Nanobody mutations against a DUF1330 domain-containing protein

An arginine on a helix stood out in this site, with hydrophobic strand residues nearby and aspartates scattered around them. The target was a DUF1330 domain-containing protein from Actinomycetota, and the binder was a 122-residue nanobody. All structures and outcomes here were computed, with nothing measured at the bench.

Target sequence: MQHIEANDAAIDAMRALDPTESIIMLNLLKFRDIALEGFGVDGMTGGQAFRRYGELNDAEDVKFGGDPIWMGLAKNTVIGDEDWDLAILVRYPTRQHFIDKLDNAKYREISKVRHAALLDSRLVELSQLIPAP

Starting nanobody: EVQLVESGGGLVQPGGSLRLSCAASGFDFDKYLMSWVRQAPGKGLEWIGEINVVGKTRYNPSLKSLVTISRDNSKNTLYLQMNSLRAEDTATYYCTAETEITIRGSYSMEYWGQGTTVTVSS

The two are predicted to dock like this:
């Protein structure tokens, strides 16, 4: 089962939480072999298209406070049968910063490139218990 | 200076197999995503596949059953194994290197070899 787009019910649940809490968003990402056509990345691999999304997203993250504090290439799945390519932890100063990003019209256009790049993903809100390395 | 030098091309019979090599120098080979691309006479570029810094491979779905990509970081060498070759596999084969996806602030570098020609003919 592919999970690429945000869950509306989960986003609504986030809107009901303390908007000032600092959060970390866990991203697990699986690239397509070839990016979907029609999203401005025709002819790219999924990884290349995701890099393009990252370039576009970096310009917006300055406004929304997103800070990628850790990134790693997935090598082996030791437990479970899922197969990932990339893991990223992104810190936001507050939950509201992340929500504002998702609600932003320019980001919604940019996120179409993310859709074209990814075969599957997980995006999980975390509260930090121990500082990231 | 960065160099990517393909070798192993030549004339091969239909149904045969061939292994191409790409010798890399002038950069930190084990930090780069490596790819193979080919161009048949009079045609555009066709992506064959890639192998990332942790050894994970991805292939053009149309070629997946015919090719295998591997890398030997101790020899700074990328390989392409091709099997069951057909006349339509006649092409110039290129290796490429590009920087891996990194944290914000990194920039992309892409390098290309000069190519090696494979001819599949009786």
């Amino acid at each position: 089962m592919q999970h690429i787009e945000a869950n509306d019910a989960a986003i609504d649940a986030m809107r009901a939480l303390d908007p000032t809490e600092s959060i970390i968003m866990l991203n697990l990402l699986k690239f397509r072999d070839i990016a979907l056509e029609g999203f401005g990345v025709d002819g790219m691999t999924g990884g290349q298209a995701f890099r393009r999304y990252g370039e576009l997203n970096d310009a917006e993250d300055v406004k929304f406070g997103g800070d990628p504090i850790w990134m790693g290439l997935a090598k082996n799945t030791v437990i479970g049968d899922e197969d990932w390519d990339l893991a990223i932890l992104v810190r936001y100063p507050t939950r509201q910063h992340f929500i504002d990003k998702l609600d932003n019209a320019k980001y919604r256009e940019i996120s179409k490139v993310r859709h074209a790049a990814l075969l599957d993903s997980r995006l999980v809100e975390l509260s930090q218990l121990i500082p990231a390395p | 200076e960065v160099q990517l030098v393909e070798s192993g091309g030549g004339l091969v019979q239909p149904g045969g197999s061939l292994r191409l090599s790409c010798a890399a120098s002038g950069f930190d080979f084990d930090k780069y995503l490596m790819s193979w691309v080919r161009q048949a006479p009079g045609k555009g570029l066709e992506w064959i596949g890639e192998i990332n810094v942790v050894g994970k491979t991805r292939y053009n779905p149309s070629l997946k059953s015919l090719v295998t990509i591997s890398r030997d970081n101790s020899k700074n060498t990328l390989y392409l194994q091709m099997n069951s070759l057909r006349a339509e596999d006649t092409a110039t084969y290129y290796c490429t290197a590009e920087t891996e996806i990194t944290i914000r602030g990194s920039y992309s570098m892409e390098y290309w070899g000069q190519g090696t020609t494979v001819t599949v003919s009786s």

Numbering runs sequentially along each chain, without an antibody scheme. Initially, the binder's CDR3 lay against that arginine, target Arg51, while CDR2 met target Leu73, Asp83 and Asp85. A script chose the mutations, always in the binder, and each design was built on and compared with the baseline, meaning the best design so far.

1. The predicted binding outcome for p.Val53Ile/p.Ile101Phe/p.Ile103Leu/p.Ser108Tyr was a gain. In CDR3, Ile101 had contacted target Phe31 and Arg51, whereas Phe101 reached Phe50, Arg51, Met71 and Leu86, spanning helix and strands. Leu103 added target Pro68, and Tyr108 stayed against target Arg51. In CDR2, Ile53 rested on target Leu73, which valine had only grazed. Fuller coverage of nonpolar surface probably helped, though no single mutation could be credited. All four entered the baseline.

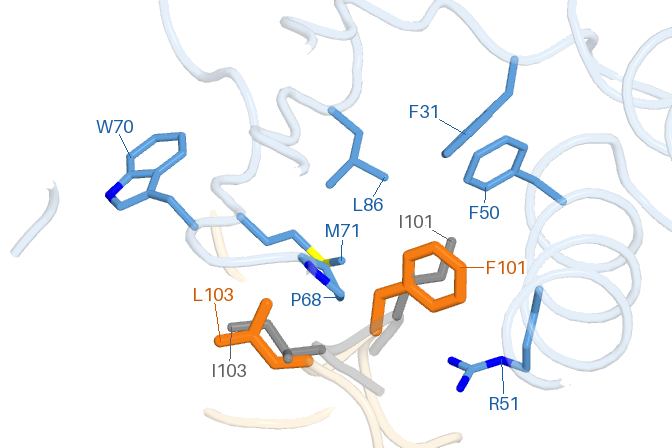
The p.Ile101Phe/p.Ile103Leu mutations, with old side chains gray, new ones orange, and target residues including Phe50, Arg51, Pro68 and Met71 blue. The close-ups each come from a single predicted structure, whose polar contacts are dashed; some don't hold up in repeat predictions, and the text doesn't count them.

2. The p.Glu100Arg/p.Tyr108Asp variant's modeled engagement with the target faded. In CDR3, position 100 moved from target Leu73 to Gly47, and Asp108 lost tyrosine's contact with target Arg51 despite its complementary charge. Binder Glu98 gained a salt bridge to that arginine, but hydrogen bonds to target Gln48 and Arg51 disappeared. The new ion pair apparently did not cover those losses, and the baseline stood.

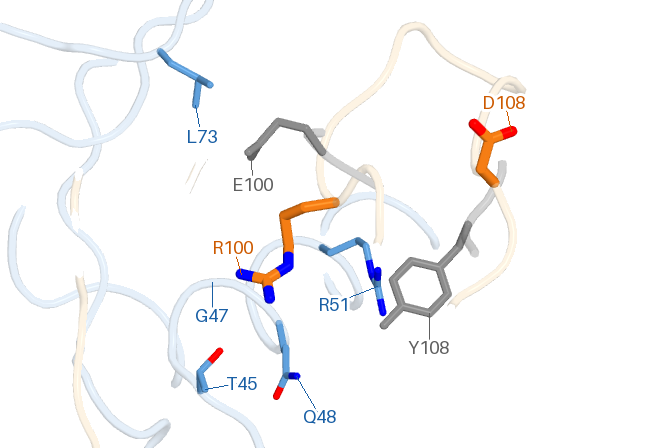
The p.Glu100Arg/p.Tyr108Asp mutations with target Gly47, Gln48, Arg51 and Leu73.

3. When p.Ile53Leu/p.Phe101Glu was modeled, the complex was destabilized. Leu53 still leaned on target Leu73. Glu101, however, left target Phe50, Met71 and Leu86 for Gly47 and Gln48, hydrogen-bonding to the latter's backbone. Burying a carboxylate among nonpolar groups is costly, which may explain the move. Neither mutation was kept.

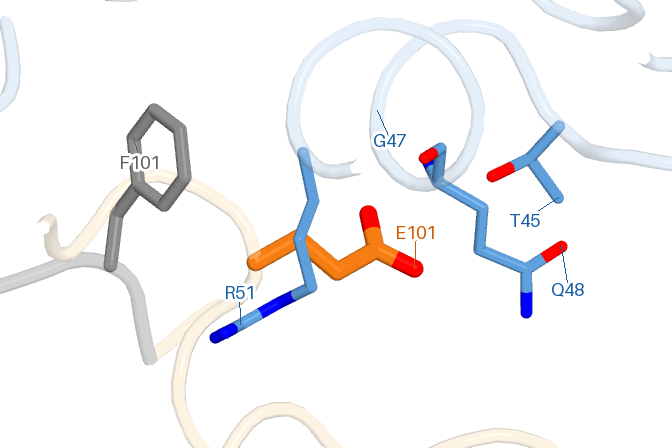
The p.Phe101Glu mutation near target Thr45, Gly47, Gln48 and Arg51, with the old binder overlaid on the new pose.

4. Variant p.Arg58Lys/p.Glu100Ser was predicted to be affinity-enhancing. In CDR2, Lys58 kept arginine's hydrogen bond to the target Phe31 backbone and its salt bridge to Asp85, while giving up both the Asp33 bridge and a close approach to positively charged target Lys30. Ser100 traded contact with target Leu73 for a backbone hydrogen bond to Arg51. Less repulsion, a better hold on the helix, or both could have contributed. This became the baseline.

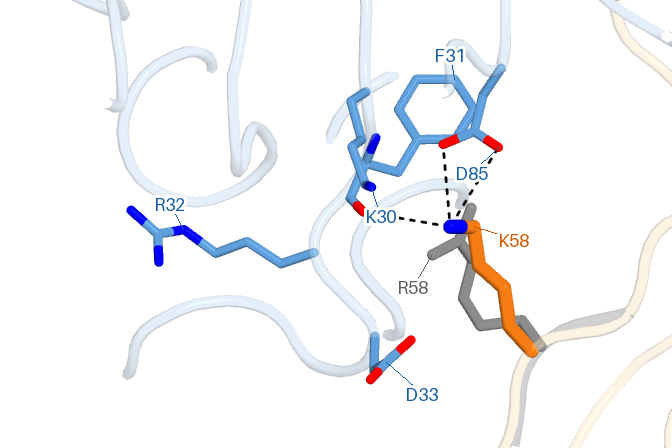
The p.Arg58Lys mutation with target Lys30, Phe31, Asp33 and Asp85.

5. Once p.Thr99Tyr/p.Phe101Glu was introduced, the nanobody became a far weaker predicted binder. Neither new CDR3 residue held a lasting contact. Phenylalanine's packing against target Phe31, Gly47, Phe50 and Arg51 vanished, as did the backbone hydrogen bonds from binder positions 99 and 100 to that arginine. The loop seemed to have lost much of its grip on the helix, and the pair was discarded.

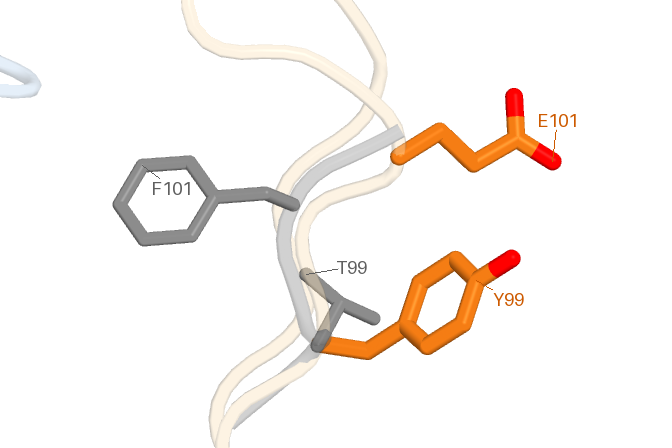
The p.Thr99Tyr/p.Phe101Glu mutations, with the old binder overlaid on the new pose and no target residue close enough to draw.

6. Against the baseline, the computed binding outcome for p.Phe101Ser/p.Leu103Met was a large loss. The variant could not be placed reliably, so its contacts were unknown. Serine removed the ring that had lain against the helix, while methionine replaced a leucine touching target Pro68 through Met71. Poorer hydrophobic packing was a reasonable guess, and the baseline stayed.

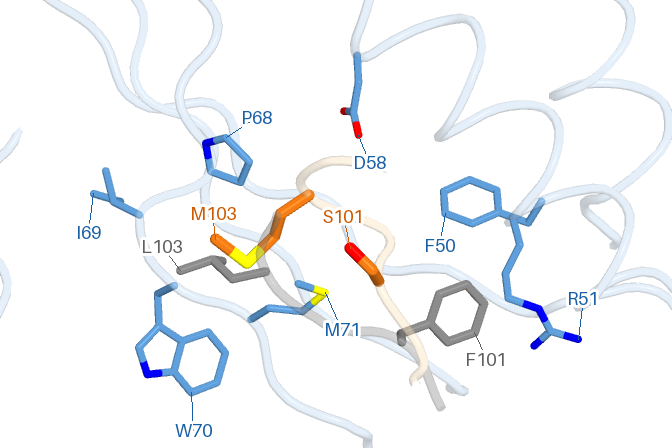
The p.Phe101Ser/p.Leu103Met mutations with target Phe50, Arg51 and Pro68 through Met71.

7. The p.Ile53Val/p.Val54Thr/p.Tyr108Ser variant's predicted engagement fell sharply. Val53 only brushed target Leu73, Thr54 kept valine's contacts with target Leu73 and Lys75, and Ser108 still met target Arg51. CDR3 even gained polar contacts with target Asp58 and Gly66, while losing one with Asp67. Smaller or more polar side chains may have packed less well, but the contacts did not explain so large a drop. Nothing was carried forward.

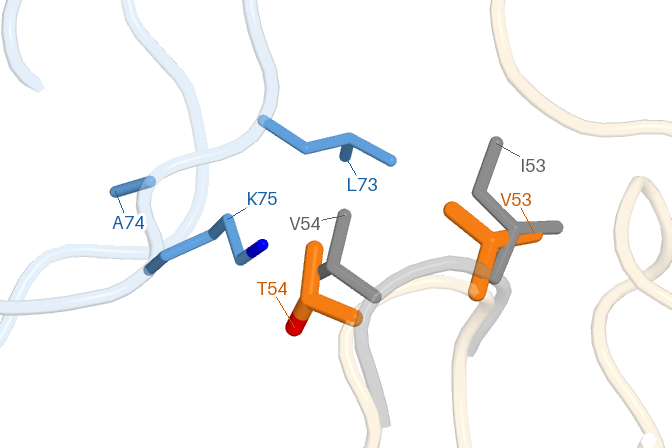
The p.Ile53Val/p.Val54Thr mutations beside target Leu73, Ala74 and Lys75.

8. Modeling p.Thr99Glu/p.Arg104Phe gave a less stable complex. Glu99 preserved the backbone hydrogen bond to target Arg51, while Phe104, also in CDR3, exchanged a salt bridge with target Asp67 for contact with Pro68. Binder Lys56, Glu98 and Ser100 lost polar links to target Asp85, Gln48 and Arg51, respectively. Removing a positive charge beside an acidic patch plausibly hurt, although the losses were widespread. The baseline was retained.

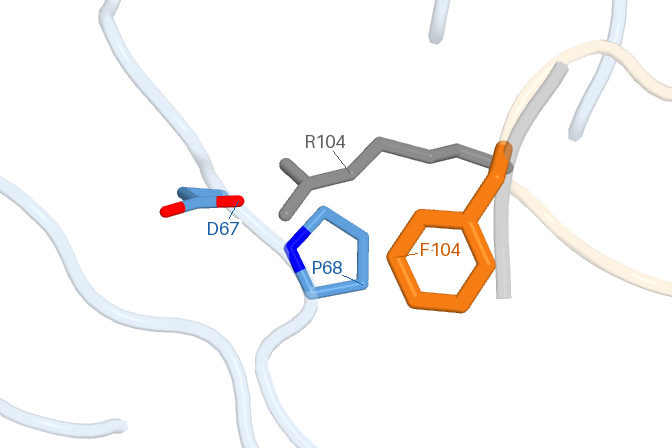
The p.Arg104Phe mutation beside target Asp67 and Pro68.

9. Variant p.Asn52Ile/p.Lys58Ser/p.Phe101Met was computed to be strongly affinity-lowering, with no trustworthy bound arrangement. Asn52 in CDR2 had merely skimmed target Leu73, but the other two positions had been well engaged. Serine could not reproduce lysine's salt bridge to target Asp85, and methionine lacked phenylalanine's flat, rigid face. Either might have mattered, and all three mutations were dropped.

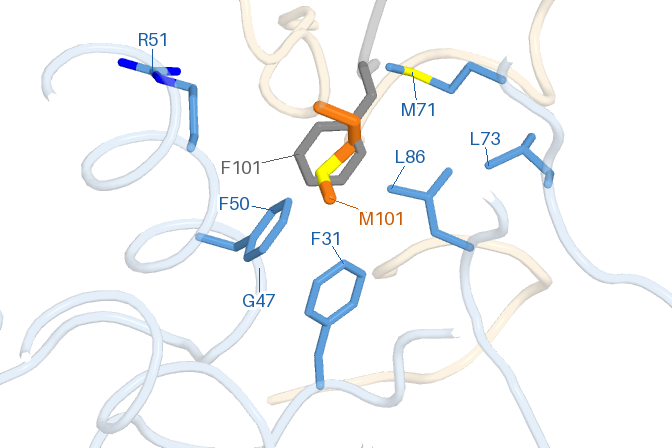
The p.Phe101Met mutation with target Phe31, Phe50, Arg51 and Leu86.

10. With p.Lys58Tyr/p.Glu98Asp/p.Phe101Tyr in place, the nanobody was expected to bind much more weakly. Its placement was uncertain, leaving only chemical inference. Tyr58 removed the charge facing target Asp85, Asp98 shortened the CDR3 side chain that had reached target Gln48, and Tyr101 added a hydroxyl to a ring that had sat in largely nonpolar surroundings. Their effects could not be separated, and the baseline held.

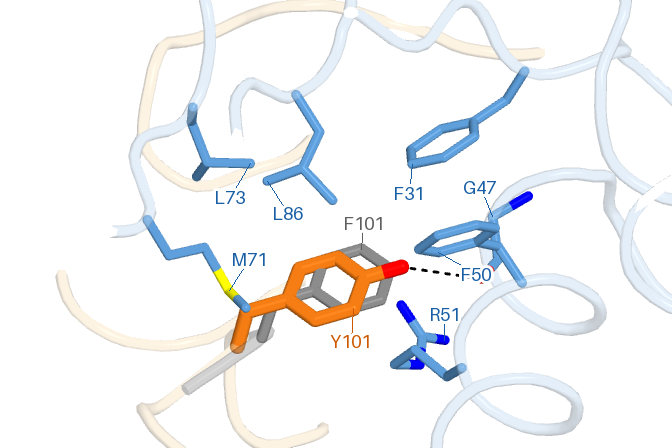
The p.Phe101Tyr mutation with target Phe31, Gly47, Phe50 and Arg51.

11. The modeled binding outcome for p.Val54Lys/p.Ser106Ile was a heavy loss, and no dependable pose emerged. Val54 had rested on target Leu73 and Lys75, so a lysine there may have met charge repulsion. Ser106 in CDR3 had hardly touched target Arg51, but added bulk there could not be ruled out as a cause. Neither mutation was adopted.

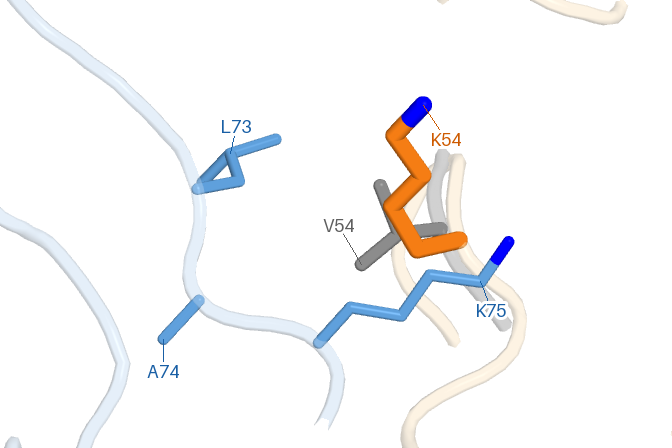
The p.Val54Lys mutation near target Leu73, Ala74 and Lys75, with the variant overlaid on the earlier pose.

12. The p.Lys31Arg/p.Gly55Asp/p.Tyr107Ala variant's predicted engagement intensified. These positions, in CDR1, CDR2 and CDR3 respectively, made no persistent target contact before or after. Binder Arg104 switched its salt bridging from target Asp67 to the helical Asp58 and Asp61. An indirect effect on loop shape was possible, but direct contacts did not explain the gain. All three joined the baseline.

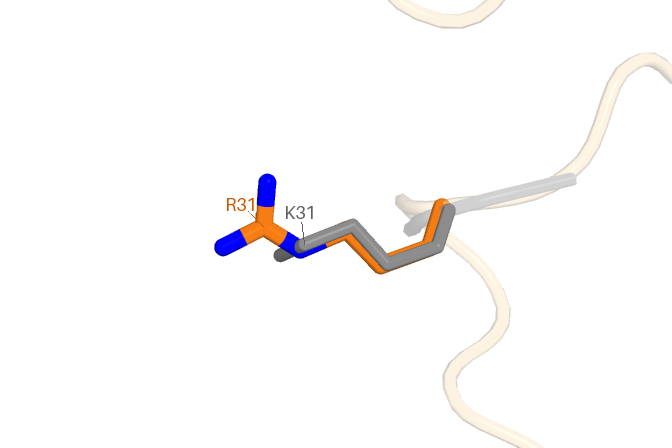
The p.Lys31Arg mutation, with no target residue near enough to draw.

13. When p.Glu50Tyr/p.Lys56Thr was modeled, the complex was severely destabilized and its geometry became uncertain. In CDR2, Glu50 had made only glancing contact with target Thr45, whereas Lys56 had formed salt bridges to target Asp83 and Asp85 and hydrogen-bonded to the Trp84 backbone. Short, neutral threonine probably could not sustain that network, though the bulky tyrosine may also have interfered. The baseline was unchanged.

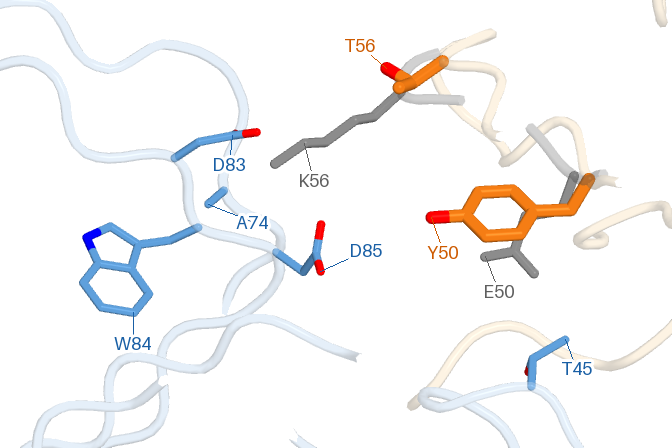
The p.Glu50Tyr/p.Lys56Thr mutations with target Thr45, Asp83, Trp84 and Asp85.

14. Variant p.Ser100Glu/p.Leu103Ile/p.Tyr108Ser was predicted to lower affinity greatly. Glu100 kept its backbone hydrogen bond to target Arg51 and added contact with Leu73. However, Ile103 lost leucine's hold on target Pro68 and Trp70, Ser108 came away from target Arg51, and binder Lys58 and Thr99 lost hydrogen bonds. Isoleucine branches closer to the backbone than leucine, so shape may have mattered alongside hydrophobicity. The design was set aside.

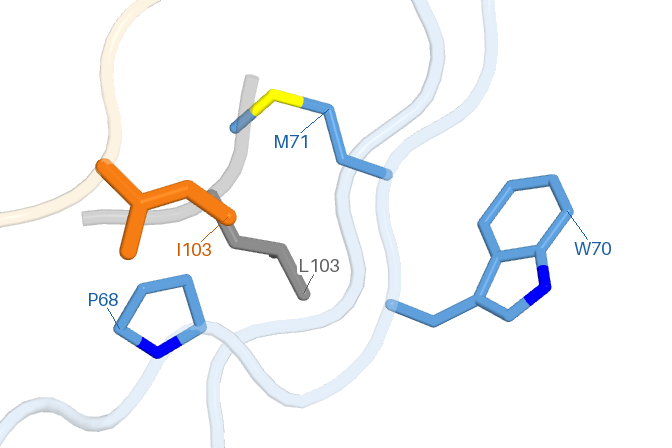
The p.Leu103Ile mutation with target Pro68, Trp70 and Met71.

15. Once p.Val54Tyr/p.Lys56Asn/p.Thr102Trp was introduced, predicted binding became far weaker, with no reliable placement. Asn56 removed the charge that had paired with target Asp83 and Asp85. Large rings also replaced Val54, beside target Leu73 and Lys75, and CDR3's Thr102, which had just reached target Met71. Lost ion pairs and crowding were both plausible, and the baseline remained.

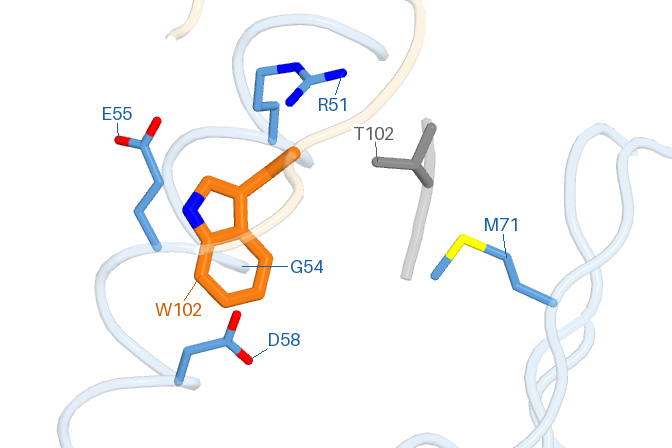
The p.Thr102Trp mutation near target Arg51, Glu55, Asp58 and Met71, with the variant overlaid on the earlier pose.

Design 12 was the best overall, combining its own mutations with those from designs 1 and 4. It was predicted to bind far better than the starting nanobody, with a confidently modeled interface.

Final nanobody: EVQLVESGGGLVQPGGSLRLSCAASGFDFDRYLMSWVRQAPGKGLEWIGEINIVDKTKYNPSLKSLVTISRDNSKNTLYLQMNSLRAEDTATYYCTAETSFTLRGSAYMEYWGQGTTVTVSS

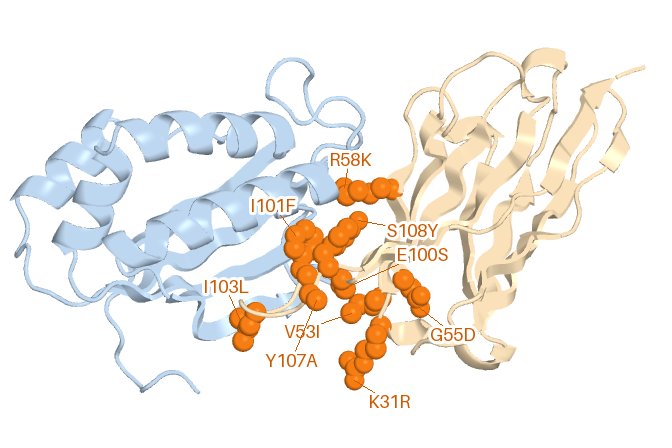
The final complex, with the target pale blue, the binder pale orange, and side chains differing from the start as orange spheres.

In CDR3, the predictions favored phenylalanine at binder position 101, against target Phe31, Gly47, Phe50, Arg51 and Leu86, and leucine at 103, against target Pro68 and Trp70. Target Arg51 was also held by binder Tyr108 and the backbone of Thr99 and Ser100, while binder Glu98 hydrogen-bonded to target Gln48. In CDR2, they favored nonpolar Ile53 and Val54 over target Leu73. Positive side chains suited the acidic patches, with binder Lys56 and Lys58 around target Asp85, and binder Arg104 at target Asp58 and Asp61. Framework Trp47 and Pro61 added packing but were never varied.

The predictions disfavored designs that replaced binder Phe101, even with tyrosine or methionine, removed those positive charges, shrank Tyr108, swapped out Leu103, or made position 54 polar or bulky. Because every design changed several residues, these preferences rested on combinations rather than isolated mutations.